# A nanobody against a bacterial dehydratase, swap by swap

On the surface of a putative bacterial pterin-4-alpha-carbinolamine dehydratase, a helix lies beside a beta strand. Small hydrophobic side chains on the helix face are bordered by charged ones, while the strand offers backbone groups for hydrogen bonding. This is the patch our nanobody covers.

Target sequence: MPRLDEQRIAELLAGLEGWQRQGDAIVKEFRCGDFSGSVRFVARVAEVADQLNHHPDVEISWDRVRLSLTTHSQGGLTERDFELARRIDELAAE

Starting nanobody: EVQLVESGGGLVQAGGSLRLFCAASGFTFDNSFSSWLRQAPGKRREWVALILFDGDTEYADSVKDRFTISRDNAKNTVSLQMNSLKPEDTAIYFCARRAILSEGPIYRLRPYWGQGTQVTVSS

The two are predicted to dock like this:
Amino acid sequence: MPRLDEQRIAELLAGLEGWQRQGDAIVKEFRCGDFSGSVRFVARVAEVADQLNHHPDVEISWDRVRLSLTTHSQGGLTERDFELARRIDELAAE
Amino acid sequence: EVQLVESGGGLVQAGGSLRLFCAASGFTFDNSFSSWLRQAPGKRREWVALILFDGDTEYADSVKDRFTISRDNAKNTVSLQMNSLKPEDTAIYFCARRAILSEGPIYRLRPYWGQGTQVTVSS
């Protein structure tokens, strides 16, 4: 999956809510109520990531989870990062 | 160094049972969550089962009521009991572990994967 150009990134990012460009990644923070909630959310994200064979960088700070999506092998954003972002948003809406 | 090793695979007739084991070295399962995945030839990897740090379990619909994931913290193993096996269960089964590691004021998730064990179900 090739690196996306800047026009395509802007188009895909505009189709998402709450994700922000940060360098070669897109980032979003989720509030999960408490630490146990954060861990449960991360477990669900990992399940989706395993299905897609594409994994986020994950930071947990008490009740907050910060997810950073990039394609490390390409050194930037690909379509896979945006597919993962959409699936994560679906999990969070449940 | 953290390593995961799967075992217990083999050839079994349809309707039979197998128990897979995932042994970990270099860490314990009490600060992590673990899962089993499988991949048949020519198909994408499929999530099978998950066990959380508190013991709660979840299963893919295709294996629900036939497979049971469990954890033995004393032996540092995770296992998958597979009953009523079908030819469509034929795959390489992978164990995955997600460690929650402290880095100062935050925690990070570190993934670990095993090499897989073959399960073949004959009709």

All the structures and binding effects here are predicted by computation, and none has been measured.

The nanobody uses its three binding loops, CDR1, CDR2 and CDR3, along with framework residues. CDR1 sits over the target's helix, CDR2 meets target Arg40 and Arg44, and CDR3 reaches the strand around target Ile60. Each mutant is built on, and compared with, the best design so far, called the current lead.

## F33R and E58S

In CDR1, binder Phe33 rests on target Val42, Ala43 and Ala46. In CDR2, Glu58 forms a salt bridge with target Arg44, close to the like charge of target Glu47.

The calculation disfavors this mutant and cannot place it reliably on the target. Burying a charge on the hydrophobic helix face is a plausible cost, as is losing the salt bridge.

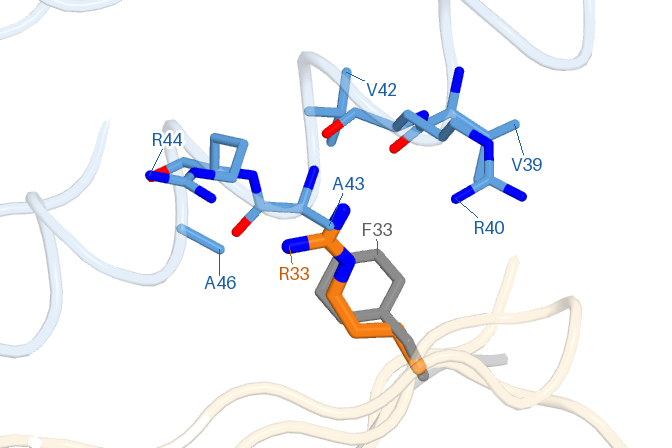
F33R is overlaid on the earlier pose, with the old side chain gray, the new one orange, and target residues including Val42, Ala43 and Ala46 blue. These views use one predicted model apiece and draw its polar contacts as dashes; only those that persist from model to model count as bonds in the text.

## L52Q, D56G and R98S

Binder Leu52 leans on target Arg40, and binder Asp56 pairs with that arginine's charge. In CDR3, Arg98 touches target Ala46 and forms a salt bridge with target Asp50.

By the model, this mutant is less likely to bind. No dependable pose emerges, perhaps because the swaps remove charge partners at both ends of the helix.

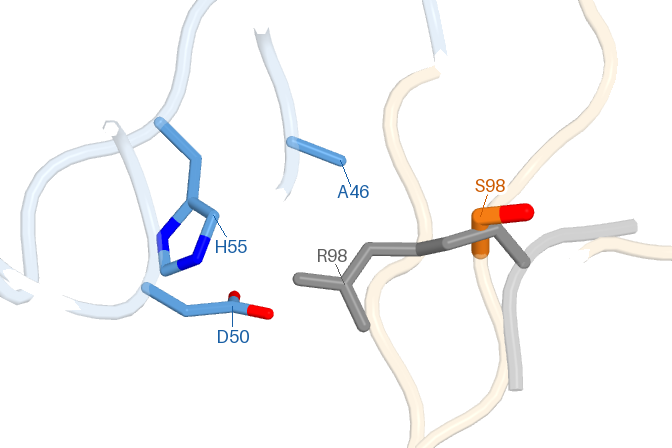
R98S is overlaid on the earlier pose beside target Ala46, Asp50 and His55.

## I106S, Y107L and L109W

These swaps all fall in CDR3. Binder Ile106 touches target Glu59, and binder Leu109 covers target Val42 and Val58. Between them, Tyr107 meets target Phe35 and shares a backbone hydrogen bond with target Ile60.

The calculation disfavors the combination, leaving its placement uncertain. Tryptophan may be too bulky between helix and strand, though the other swaps also give up packing surface.

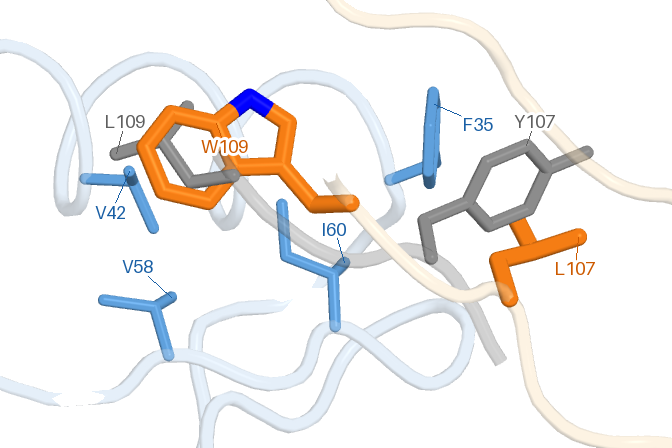
L109W and Y107L appear with target Phe35, Val42, Val58 and Ile60.

## E58D, R98F and R108K

Binder Glu58, Arg98 and Arg108 form salt bridges with target Arg44, Asp50 and Glu59, respectively.

The model rates binding less likely and offers no trustworthy pose. Aspartate and lysine keep their predecessors' charges but may lack the reach, and phenylalanine cannot make a salt bridge at all.

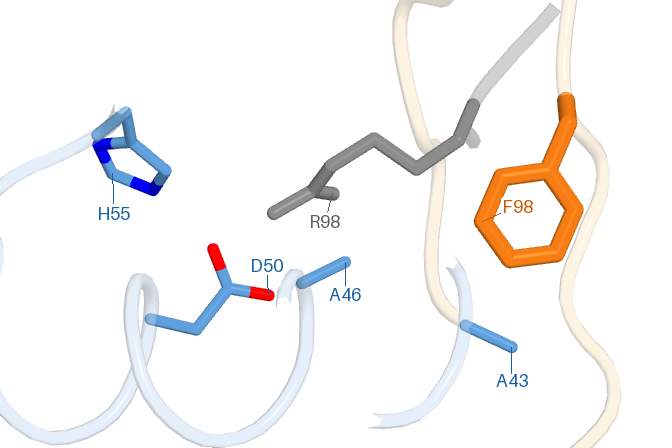
R98F is shown near target Ala43, Ala46, Asp50 and His55.

## F33N and I106L

Binder Phe33 covers the hydrophobic middle of the target's helix, while binder Ile106 lies against target Glu59.

This pair is disfavored by the calculation, with its contacts unresolved. Polar asparagine seems a poor partner for valine and alanine, but its effect cannot be separated from that of I106L.

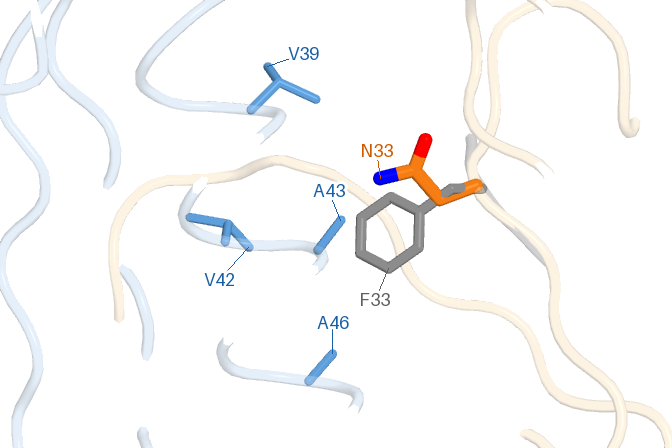
F33N is overlaid on the earlier pose against target Val39, Val42, Ala43 and Ala46.

## F33W and D56N

Binder Phe33, on the helix face, gets a larger ring system. Binder Asp56, a partner of target Arg40, loses its charge.

Binding is less likely, according to the model, which settles on no clear arrangement. Tryptophan may crowd the helix, or the lost salt bridge may matter more.

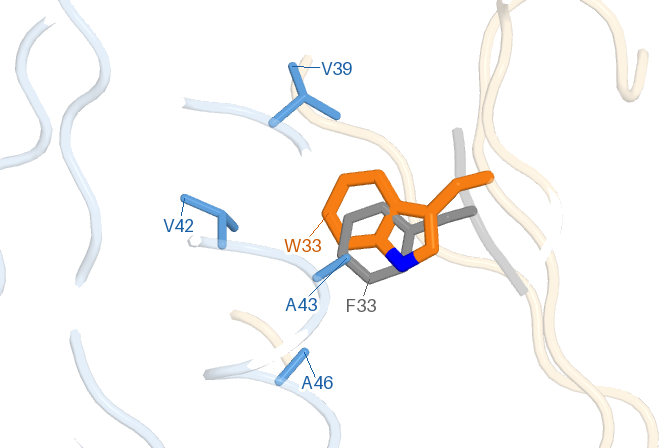
F33W appears with target Val39, Val42, Ala43 and Ala46.

## S35D and L52W

Ser35 in CDR1 only grazes target Asp50, and Leu52 in CDR2 lies along target Arg40.

The calculation disfavors these swaps, so the starting design remains the current lead. Without a reliable pose, repulsion between aspartates and crowding by tryptophan are only reasonable guesses.

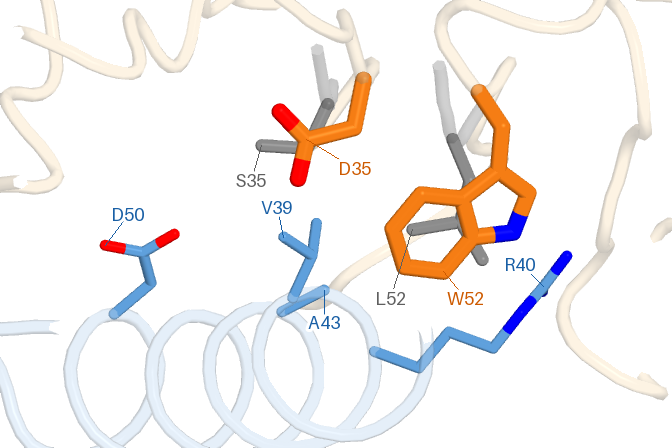
L52W and S35D are shown with target Val39, Arg40, Ala43 and Asp50.

## F33M, F53R and P105T

Binder Phe33 sits on target Val42, Ala43 and Ala46. Phe53 in CDR2 touches target Val39, and Pro105 in CDR3 brushes target Ser61.

This mutant is more likely to bind, by the model, and becomes the current lead.

Binder Met33 keeps contact with target Ala43 and Ala46, while binder Arg53 finds no lasting partner. Binder Thr105 only skims the strand, but nearby Glu103 now rests on target Trp62 and hydrogen-bonds to its backbone. Binder Gly104 also gains a backbone hydrogen bond with target Ile60. Flexible, hydrophobic methionine may suit the helix, or the benefit may come from CDR3 settling differently.

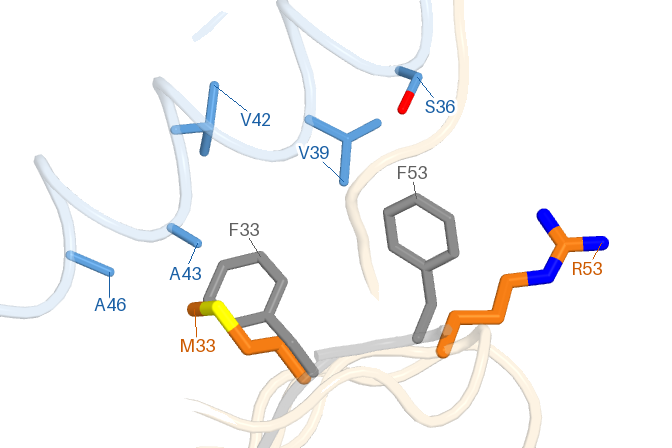
F33M and F53R appear with target Ser36, Val39, Val42, Ala43 and Ala46.

## T105P and L109V

Binder Thr105 lightly touches target Val58, Glu59 and Ile60. Binder Leu109 now nestles among target Val42, Val45, Ala46, Pro56 and Val58, with a backbone hydrogen bond to that proline.

The calculation strongly disfavors the pair, and it is dropped. No convincing pose remains. In this setting, a stiffer loop and a shorter side chain may dislodge CDR3.

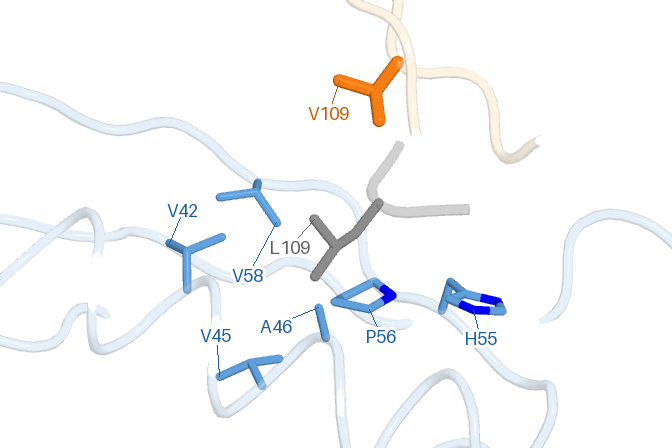
L109V is overlaid on the earlier pose among target Val42, Val45, Ala46, Pro56 and Val58.

## N31I and R53P

Neither Asn31 in CDR1 nor Arg53 in CDR2 has a consistent contact with the target.

The calculation favors this mutant, and both swaps carry forward. Binder Ile31 meets target Phe35 and binder Pro53 meets target Val39, although framework Leu37 loses touch with target Asp50. Nonpolar side chains probably suit this hydrophobic end of the helix, and removing a positive charge near target Arg40 could also help.

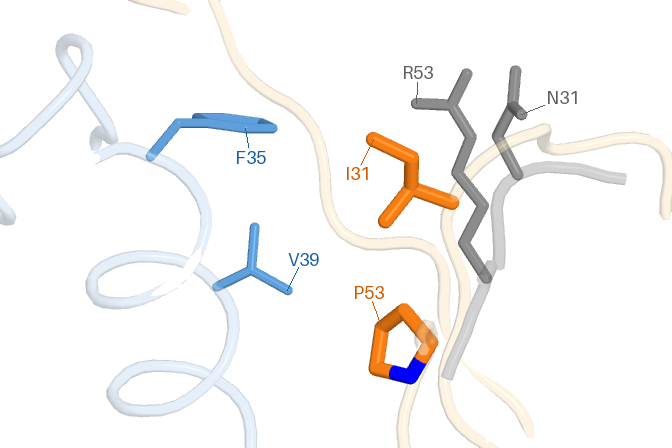
R53P and N31I are shown with target Phe35 and Val39.

## I106L and Y107T

In the current lead, Ile106 lies against target Glu59. Binder Tyr107 touches target Val58 and hydrogen-bonds to it, backbone to backbone.

The model finds this mutant less likely to bind, so it is set aside. Binder Leu106 spreads across target Asp57, Val58, Glu59 and Ser68. Binder Thr107 keeps the backbone bond but loses the packing, and the bond from binder Gly104 to target Ile60 disappears. Those losses may outweigh leucine's broader contact.

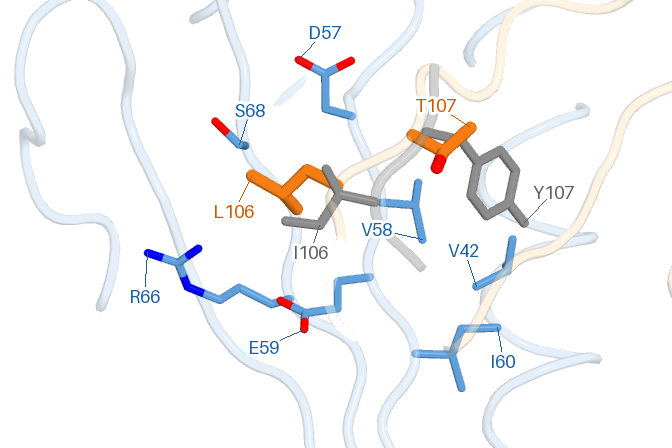
I106L and Y107T appear with target Asp57, Val58, Glu59, Ile60 and Ser68.

## I31P and L50Y

Binder Ile31 contacts target Phe35, and Leu50 in CDR2 rests against target Glu47.

Binding becomes far less likely, by the model, and the current lead stands. The mutant cannot be placed with confidence. Proline could distort CDR1, and tyrosine may not fit against the helix.

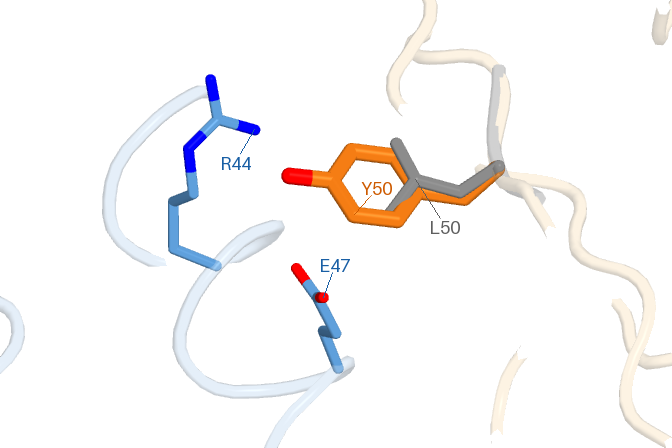
L50Y is overlaid on the earlier pose beside target Arg44 and Glu47.

## T105P and L109V, alongside Ile31 and Pro53

This pair of swaps returns on a different background. As before, binder Thr105 skims the strand, and binder Leu109 sits between helix and strand, its backbone bonded to target Pro56.

This time the calculation favors the pair, giving a new current lead.

The pose shifts. Binder Val109 touches target Val42, Val58 and Ile60, and its backbone hydrogen bond moves to Val58. Binder Pro105 grazes target Ser61. Binder Met33 trades target Ala46 for Val39 and Val42, and framework Leu37 regains target Asp50. Meanwhile, binder Leu50 leaves target Glu47, and binder Gly104 loses its bond to target Ile60.

Only binder positions 31 and 53 distinguish this mutant from the strongly disfavored earlier version. Perhaps isoleucine and proline there support a pose in which the smaller valine fits. A swap's value can depend on residues in other loops.

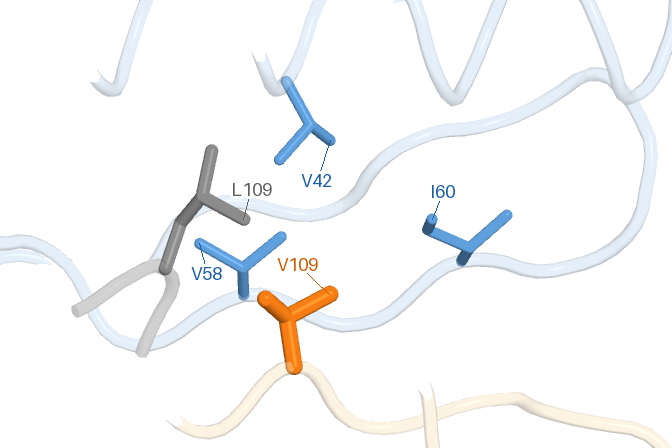
L109V is shown with target Val42, Val58 and Ile60, the old binder overlaid on the new pose.

## R98F and P105K

Binder Arg98 lies over target Ala46 and pairs with target Asp50. Binder Pro105 makes glancing contact with target Ser61.

This mutant is heavily disfavored by the calculation and has no credible pose. The missing salt bridge is a likely cause, though replacing proline may also loosen CDR3.

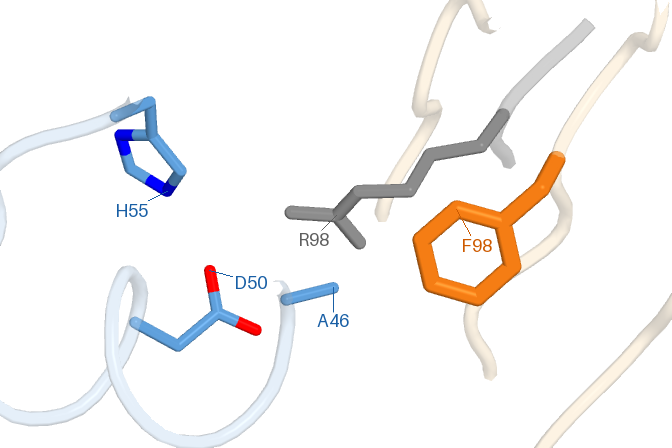
R98F appears with target Ala46, Asp50 and His55.

## I100D and Y107F

In CDR3, Ile100 covers target Val39. Binder Tyr107 again meets target Phe35, with its backbone bonded to target Ile60.

The model judges binding much less likely and leaves the geometry unresolved. Putting a charge against valine looks like the harsher change, but tyrosine's lost hydroxyl could matter too.

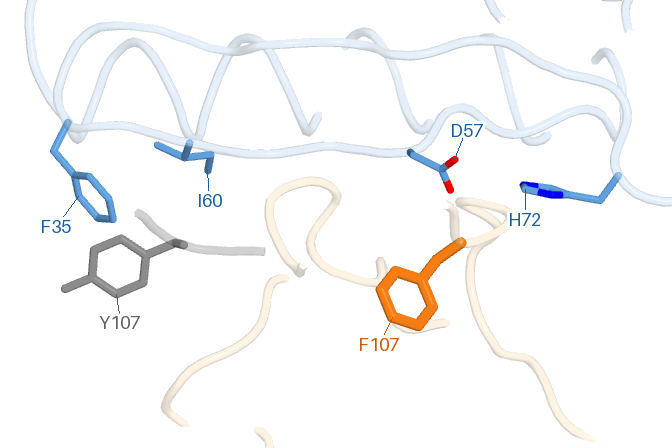
Y107F is overlaid on the earlier pose near target Phe35, Asp57, Ile60 and His72.

## P105E, Y107A and R108Y

Along the strand, binder Pro105 brushes target Ser61, binder Tyr107 engages target Phe35 and Ile60, and binder Arg108 pairs with target Glu59.

The calculation disfavors this mutant by a wide margin and yields no firm placement. Losing the ring at 107 and the salt bridge probably hurts, and the new glutamate may repel target Glu59.

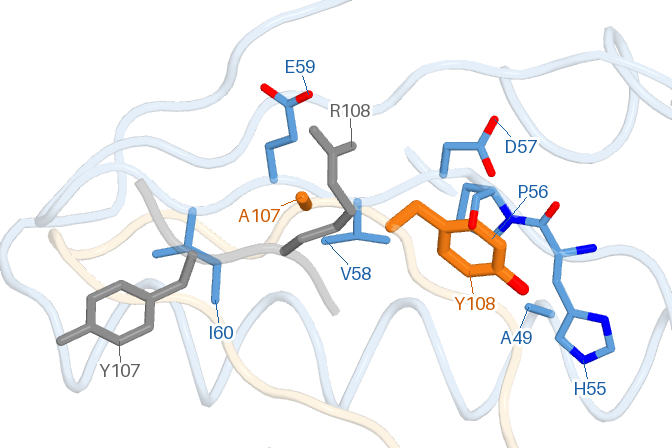
Y107A and R108Y are overlaid on the earlier pose along target Asp57, Val58, Glu59 and Ile60.

## R98K, Y107P and R108E

Binder Arg98 and Arg108 pair with target Asp50 and Glu59, respectively. Binder Tyr107 rests on target Phe35 and hydrogen-bonds to the backbone of target Ile60.

By the model, this mutant is far less likely to bind, and its position is uncertain. Proline has no backbone NH to offer a strand, and glutamate would face a like charge. Either could explain the result, so lysine cannot be judged separately.

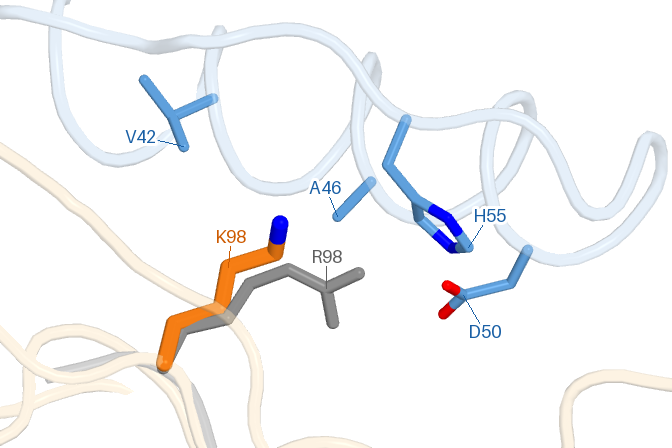
R98K is overlaid on the earlier pose beside target Val42, Ala46, Asp50 and His55.

## N31I, F33M, F53P and L109V together

The best design of the series differs from the start by these four swaps, with position 105 back at proline. The model rates it far more likely to bind than the starting nanobody and predicts its interface with confidence.

Final nanobody: EVQLVESGGGLVQAGGSLRLFCAASGFTFDISMSSWLRQAPGKRREWVALILPDGDTEYADSVKDRFTISRDNAKNTVSLQMNSLKPEDTAIYFCARRAILSEGPIYRVRPYWGQGTQVTVSS

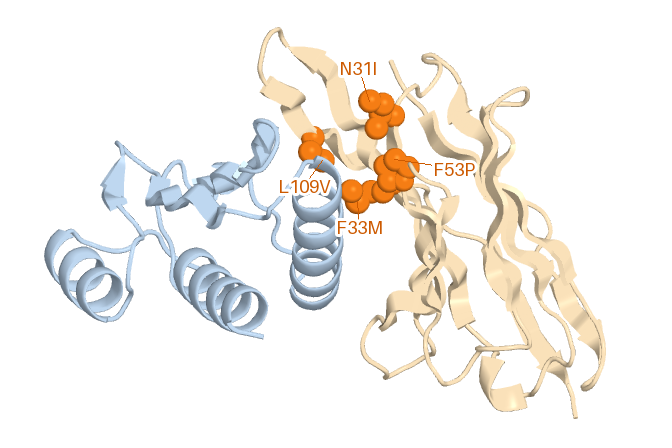
The whole complex shows the target in pale blue and the binder in pale orange, with side chains that differ from the start as orange spheres.

## What this target wants from a binder

Over the helix, the predictions favor hydrophobic side chains of modest size. Binder Met33 covers target Val39, Val42 and Ala43, with binder Pro53 and Ile100 joining it at Val39. Isoleucine at binder position 31 is favored together with Pro53, though its own contribution is unclear. Framework Leu37, Trp47 and Trp113 extend the contact to target Asp50, Glu47 and His55.

Around that center, the favored designs keep complementary charges. Binder Asp54 and Asp56 face target Arg40, and binder Glu58, Arg98 and Arg108 face target Arg44, Asp50 and Glu59, respectively.

Along the strand, the predictions favor a CDR3 that pairs backbone to backbone, with Tyr107 bonded to target Ile60 and its ring on target Phe35. Binder position 109 suits an aliphatic side chain, with valine favored only in the company of Ile31, Pro53 and Pro105.

The disfavored mutants suggest avoiding polar or charged groups on the hydrophobic helix face, tryptophan at binder positions 33, 52 and 109, broken salt bridges, and replacements for Tyr107. Because every mutant combines swaps, these are predicted preferences for combinations, and each needs checking again when the rest of the binder changes.